# Fitting a nanobody to the sheet face of RsfS

A tryptophan sits on a beta strand of the bacterial ribosomal silencing factor RsfS, offering a broad ring for a binder to lean on. Around it lie hydrophobic side chains, with acidic ones toward the edges of the site.

The target: MYVIMTSRTLARKLAKVIVDHKGQDIVVLDFRKHSGFTDFFVICSGTSDRHVKAITDALDEELIKLKEKPIGREGYSLGHWSVLDYGNVVVHIFHALERKYYRLDQLWYDIPRISFKDITV

The starting nanobody: QVQLQESGGGLVQPGGSLRLSCAASGRISSLNITSWFRQAPGKEREFVAVALSVSDRAFYADSVQGRFTVSRDDAKNTVYLQMNSLKPEDTAVYYCAILTLDESGRPEIYWGQGTQVTVSA

That tryptophan is target W81, and the nanobody reaches it with CDR1 and CDR3. Numbering runs sequentially along each chain, without an antibody scheme. Nothing here is measured at the bench: structures and binding outcomes alike are computed. Each mutant is compared with the template, meaning the best design so far, and its mutations carry forward only if it does better.

## CDR3 and CDR2 against the sheet

The first mutant is L99R/S104D. Binder L99 rests on target W81 and L104, while binder S104 grazes target H80. Should the pair be adopted, the target is predicted to be held far more weakly. The arginine turns to target Y102 and hydrogen-bonds to its backbone, and the aspartate stays peripheral. Trading hydrophobic contact for a charge is the likelier cost, though the mutations are not separated.

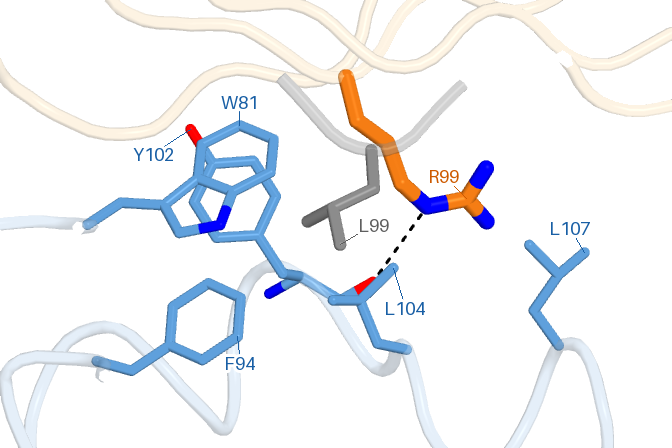
L99R near target W81, Y102 and L104, with the old side chain gray, the new one orange and target residues blue. The close-ups each come from a single predicted structure, whose polar contacts are dashed; the text counts only contacts that most of the models share.

R57F/F59I changes CDR2. Binder R57 hydrogen-bonds to the backbone of target F37 and G87 and pairs with target D85; binder F59 lies against target F31, H34, F37 and I111. In this variant, modelled recognition is far poorer than in the template. The new phenylalanine touches target F37 and T38 but cannot supply those polar bonds, and the isoleucine keeps only target F31 and H34. Either loss could matter.

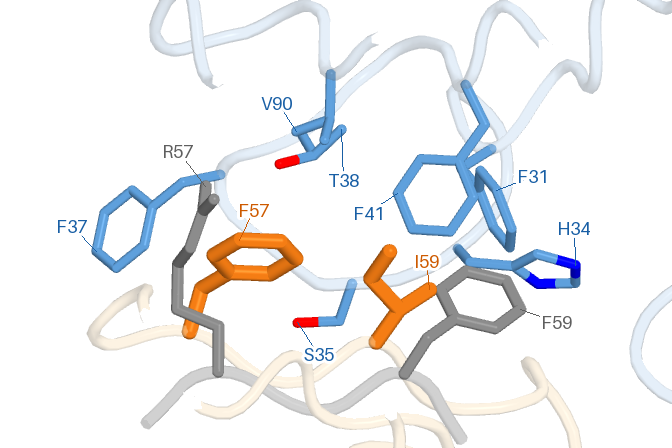
R57F/F59I among target F31, H34, F37 and T38.

L52H/P107N replaces a leucine touching target F37, F41 and V90 and a proline touching target W81, F94 and E98. With both mutations in place, the target is expected to be engaged far worse. The histidine meets target F41 and H92, and the asparagine retains only target F94. Polar groups probably make poor substitutes on these largely greasy surfaces.

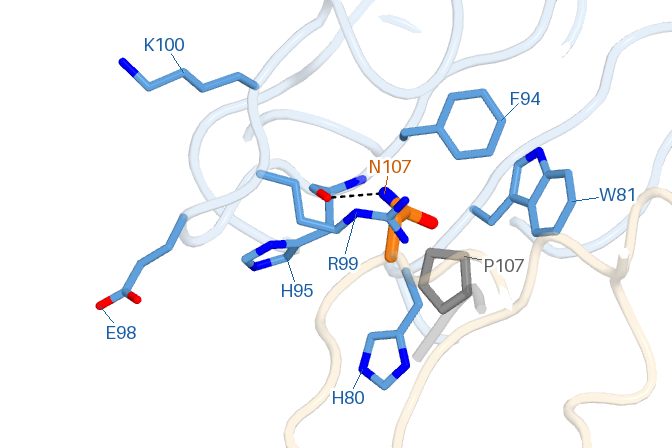
P107N near target W81, F94 and E98.

L101Q alters another CDR3 leucine that leans on target W81. It makes predicted binding stronger, and the mutant becomes the template. The glutamine only brushes the ring, while binder R45 gains a salt bridge to target D110 and a hydrogen bond to the backbone of target L107. CDR2 loses some contact with target F37. The benefit may come from this wider resettling, since the local contact does not explain it.

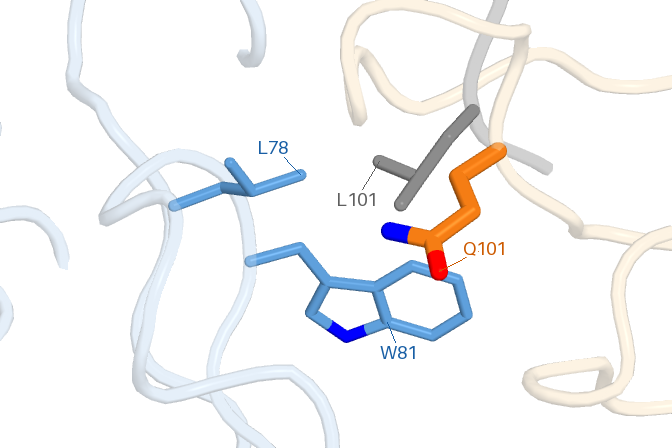
L101Q beside target L78 and W81.

## Around the target's tryptophans

In I33T/D102T/I109V, binder I33 starts against target W81 and W108, binder I109 against target L104 and L107, and binder D102 without a steady partner. This combination is predicted to impair binding. The threonine at 33 keeps only target W108, the valine scarcely reaches the leucines, and position 102 remains free. Trimming two hydrophobic side chains plausibly loosens the fit.

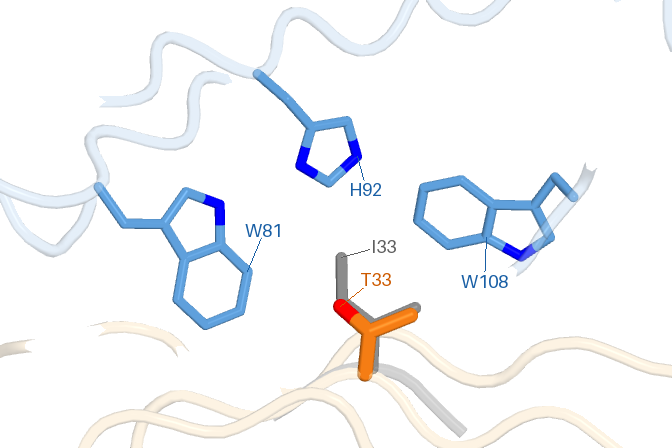
I33T with target W81, H92 and W108.

V54N/L99G/G105E spans two loops. In the template, V54 touches target G72, E74 and D85, L99 touches target W81, L107 and W108, and G105 skims target L78 and H80. Should these mutations be adopted, the expected hold on the target is weaker. The glutamate gains a hydrogen bond to target S77 and contact with target L78, but the asparagine has no stable partner and the glycine little contact. The losses seem to outweigh the gain.

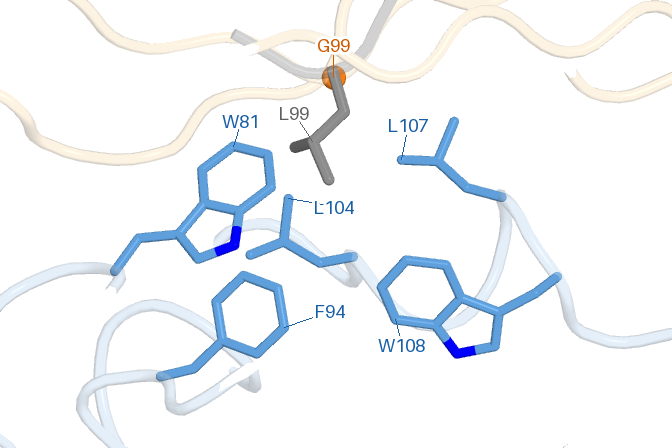
L99G facing target W81, L107 and W108.

L31G/I33R/L99Y changes three binder residues that all touch target W81, with L31 also covering target E74 and V83. Predicted recognition is far poorer than in the template. No reliable binding arrangement emerges, so there are no new contacts to read. Removing one side chain while adding charge and bulk nearby may disrupt the hydrophobic center.

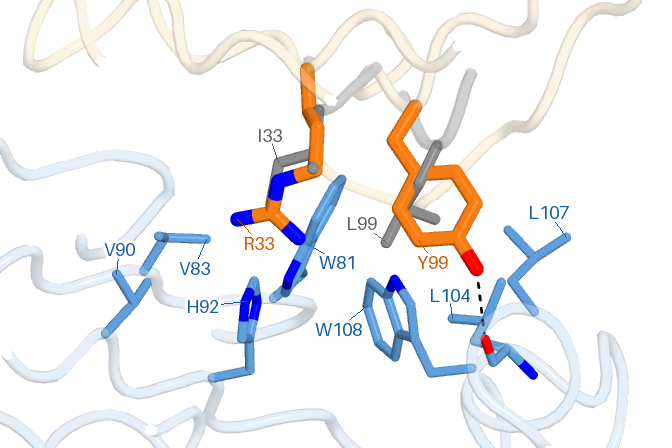
L99Y and I33R with target W81, V83, H92 and W108.

I33Y puts an aromatic ring where the binder's isoleucine meets target W81 and W108. With it in place, the modelled target is engaged worse. The tyrosine reaches target F41, W81 and H92 and hydrogen-bonds to that histidine, but the nanobody shifts, losing hydrogen bonds from its S35 and R45. The ring may be too large to fit without disturbing the rest of the interface.

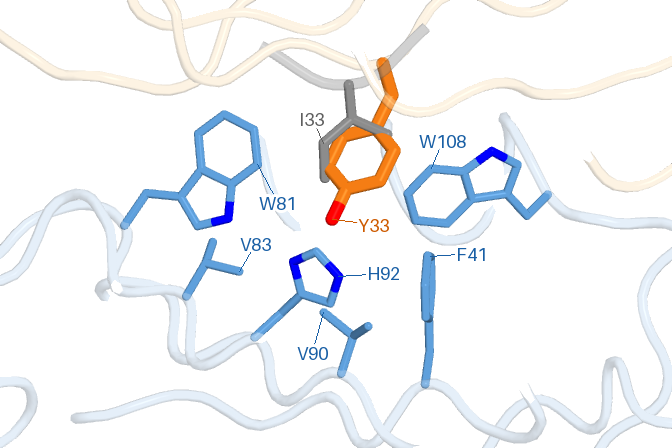
I33Y among target F41, W81, H92 and W108.

## CDR2 and the neighboring CDR1 contact

S55M replaces a binder serine that sits against target I71 and D85 and hydrogen-bonds to the latter. It makes computed binding far weaker. Methionine hardly touches the aspartate and has no hydroxyl to offer it. A small polar group appears to suit this acidic edge better than a long nonpolar one.

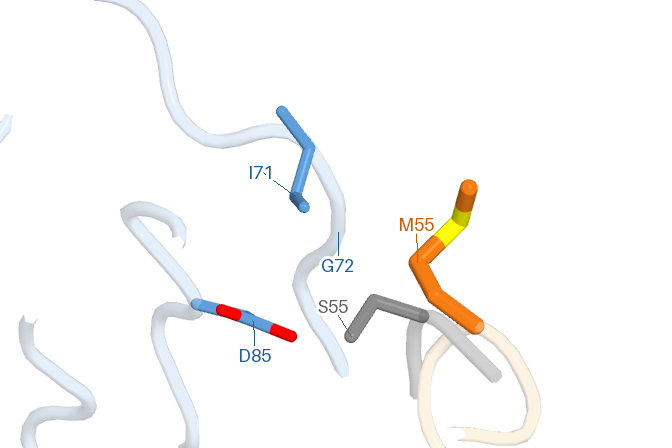
S55M near target I71, G72 and D85.

Next is L52S/R57K/F59G. In the template, L52 touches target F41 and V90, R57 touches target I71 and bonds to the backbone of target G87, and F59 spans a patch including target F31, F41 and V90. The triple mutation impairs predicted binding. Serine and glycine make only glancing contacts, and lysine lies on target F37 without the backbone bond. Lost hydrophobic surface probably contributes, and keeping the positive charge does not rescue it.

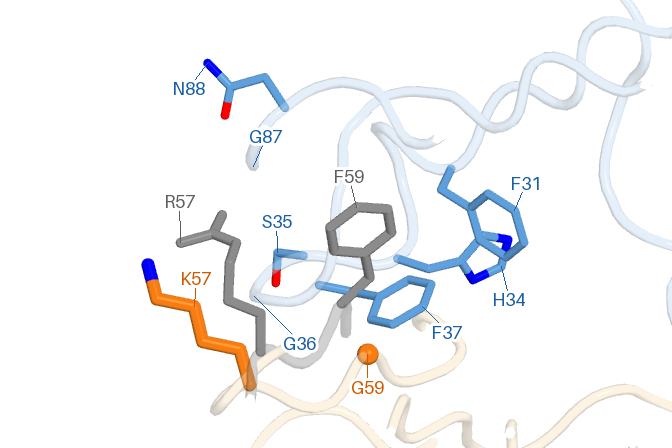
F59G and R57K near target F31, H34, F37 and G87.

I33T now appears alone, again replacing the isoleucine against target W81 and W108. Should it be adopted, the target is predicted to be held more weakly. Threonine only skims those rings and target H92. This mutation therefore carries a cost without its earlier companions, probably because it is too short and polar to fill the space.

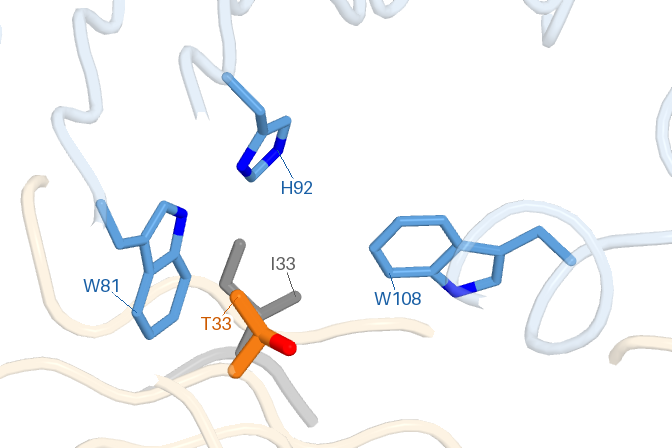
I33T beside target W81, H92 and W108.

R57L isolates the binder arginine that touches target I71 and hydrogen-bonds to the backbone of target G87. In this variant, computed recognition is far poorer. Leucine settles against target F31, T38 and F41, and the whole nanobody moves. Together with the phenylalanine and lysine mutants, this suggests that arginine's reach and hydrogen-bonding head help position CDR2.

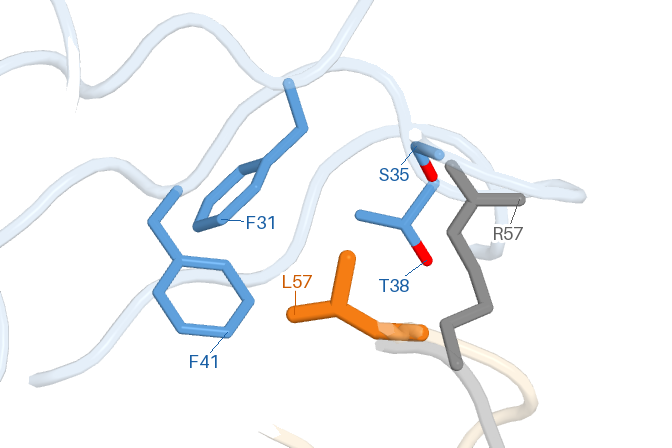
R57L with target F31, T38 and F41, the old binder laid onto the new pose.

## The CDR3 rim and the CDR1 patch

S104H/E108R changes two marginal binder residues: S104 grazes target L78 and H80, and E108 has no lasting contact. With both in place, predicted engagement is better, and this mutant becomes the template. The histidine remains marginal, while the arginine lies against target Y102 and binder R57 regains its salt bridge to target D85. Arginine often sits well on aromatic rings, making it the more plausible contributor, but neither mutation is tested alone.

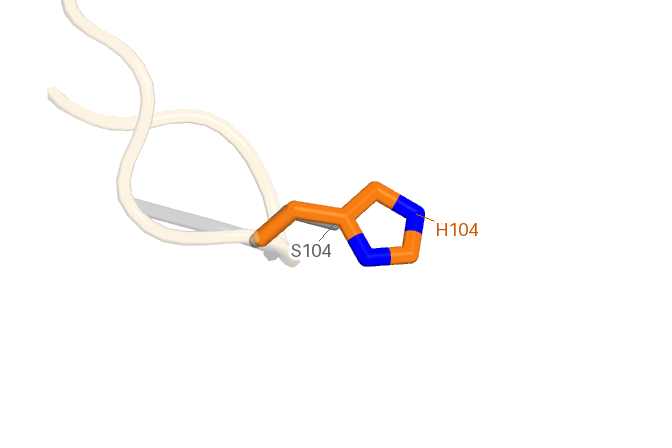
S104H, with no target residue close enough to be drawn.

L31S shortens the CDR1 leucine lying across target E74, W81 and V83. It makes predicted binding far weaker. Serine keeps only the glutamate contact, which suggests that the leucine's value lies in covering the nonpolar part of the sheet.

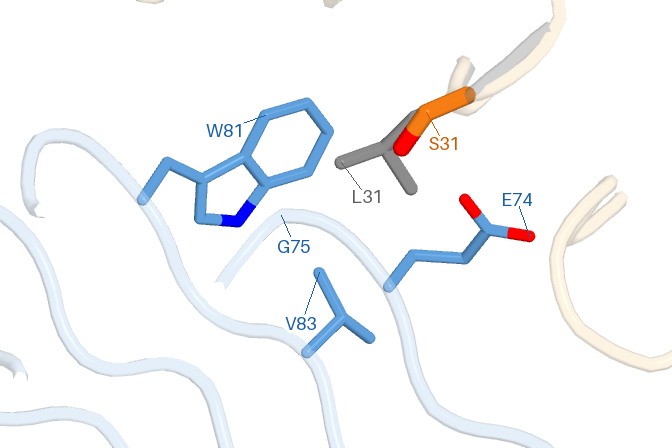
L31S near target E74, W81 and V83.

L31T replaces the same leucine, with the same target partners. It impairs modelled binding, though less severely than serine. Threonine touches target E74 and W81 but misses target V83, and new hydrogen bonds from CDR2 to target E74 do not make up the difference. The order of leucine, threonine and serine fits a need for hydrophobic reach.

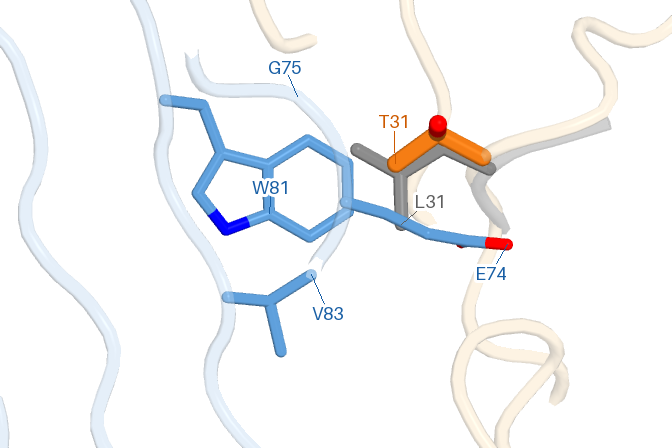
L31T near target E74, W81 and V83.

N32D/I33L/H104S alters CDR1 and restores the serine in CDR3. In the template, N32 has no steady partner, I33 rests on target W81, and H104 brushes target L78 and H80. Should all three be adopted, the target is expected to be held more tightly, so they carry forward. The new leucine meets target F41 and H92, the aspartate grazes target W81, and the serine stays peripheral. Binder L31 trades target W81 for target G72 and R73. Leucine's different branching may seat CDR1 better, although the credit cannot be divided.

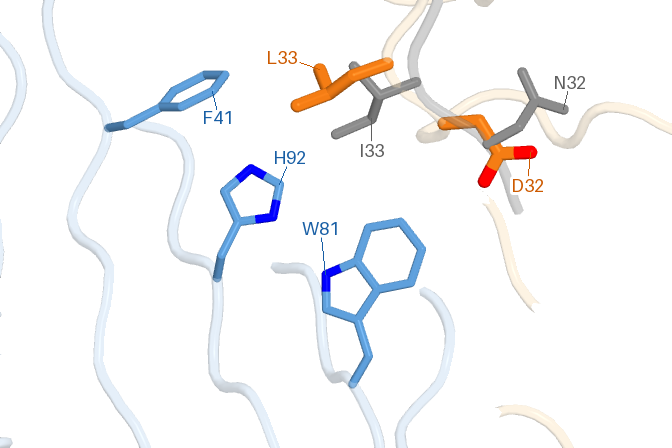
I33L and N32D with target F41, W81 and H92.

S29K/S104L/R106Y replaces two lightly engaged binder serines, S29 near target E74 and S104 near target L78 and H80, along with an arginine that touches target H80 and forms a salt bridge to target E98. Predicted recognition is poorer than in the template. The tyrosine touches target H80, E98 and Y102 but cannot pair charges, while the lysine and leucine add little contact. The lost salt bridge is a reasonable suspect.

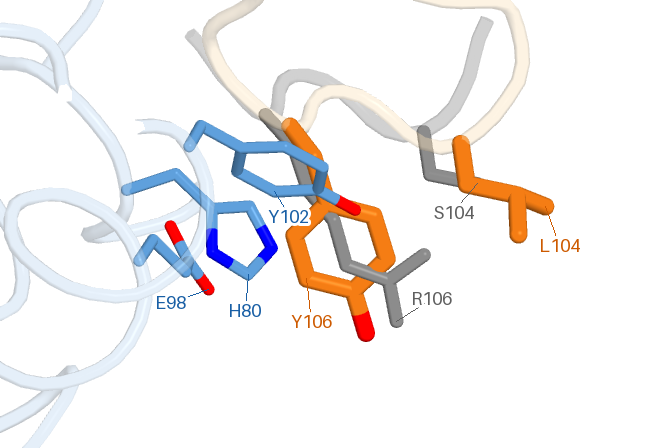
R106Y and S104L near target H80, E98 and Y102.

## What the RsfS surface asks for

The best design carries N32D/I33L/L101Q/E108R and is predicted to bind far better than the starting nanobody, with a confidently modelled interface.

Its sequence: QVQLQESGGGLVQPGGSLRLSCAASGRISSLDLTSWFRQAPGKEREFVAVALSVSDRAFYADSVQGRFTVSRDDAKNTVYLQMNSLKPEDTAVYYCAILTQDESGRPRIYWGQGTQVTVSA

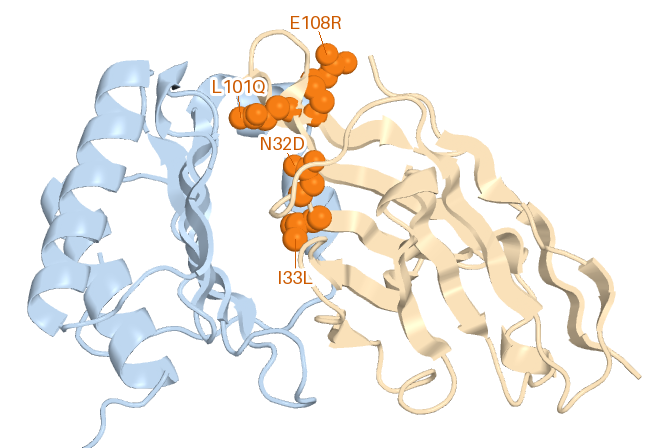
The final complex, with the target pale blue, the binder pale orange and side chains that differ from the start as orange spheres.

The predictions favor medium-sized aliphatic side chains over the target's sheet. Binder L31 covers target V83 and its neighbors, binder L33 meets target F41 and H92, and binder L99 and P107 share target W81 and F94. The evidence is most direct at 31 and 33, where single mutations isolate the effect; 99 and 107 change only in combinations. Glutamine is preferred to leucine at binder position 101, so not every neighbor of the tryptophan needs to be greasy.

In CDR2, the models favor a small hydrogen-bonding serine at 55 and an arginine at 57, which reaches target D85 and the nearby backbone. Combined mutants also support keeping binder L52 and F59 hydrophobic beside target F37. On the CDR3 rim, they point to arginines at 106 and 108, facing target E98 and Y102. The framework adds contacts with target K33, H34, L107 and D110, though no mutant tests those binder residues.

The predictions discourage small polar residues at binder positions 31 and 33, a bulky ring at 33, and nonpolar replacements at 55 or 57. Every mutant that gives up binder L99 also fares worse. A new contact seldom seems to repay the loss of a well-placed hydrophobic side chain or polar anchor.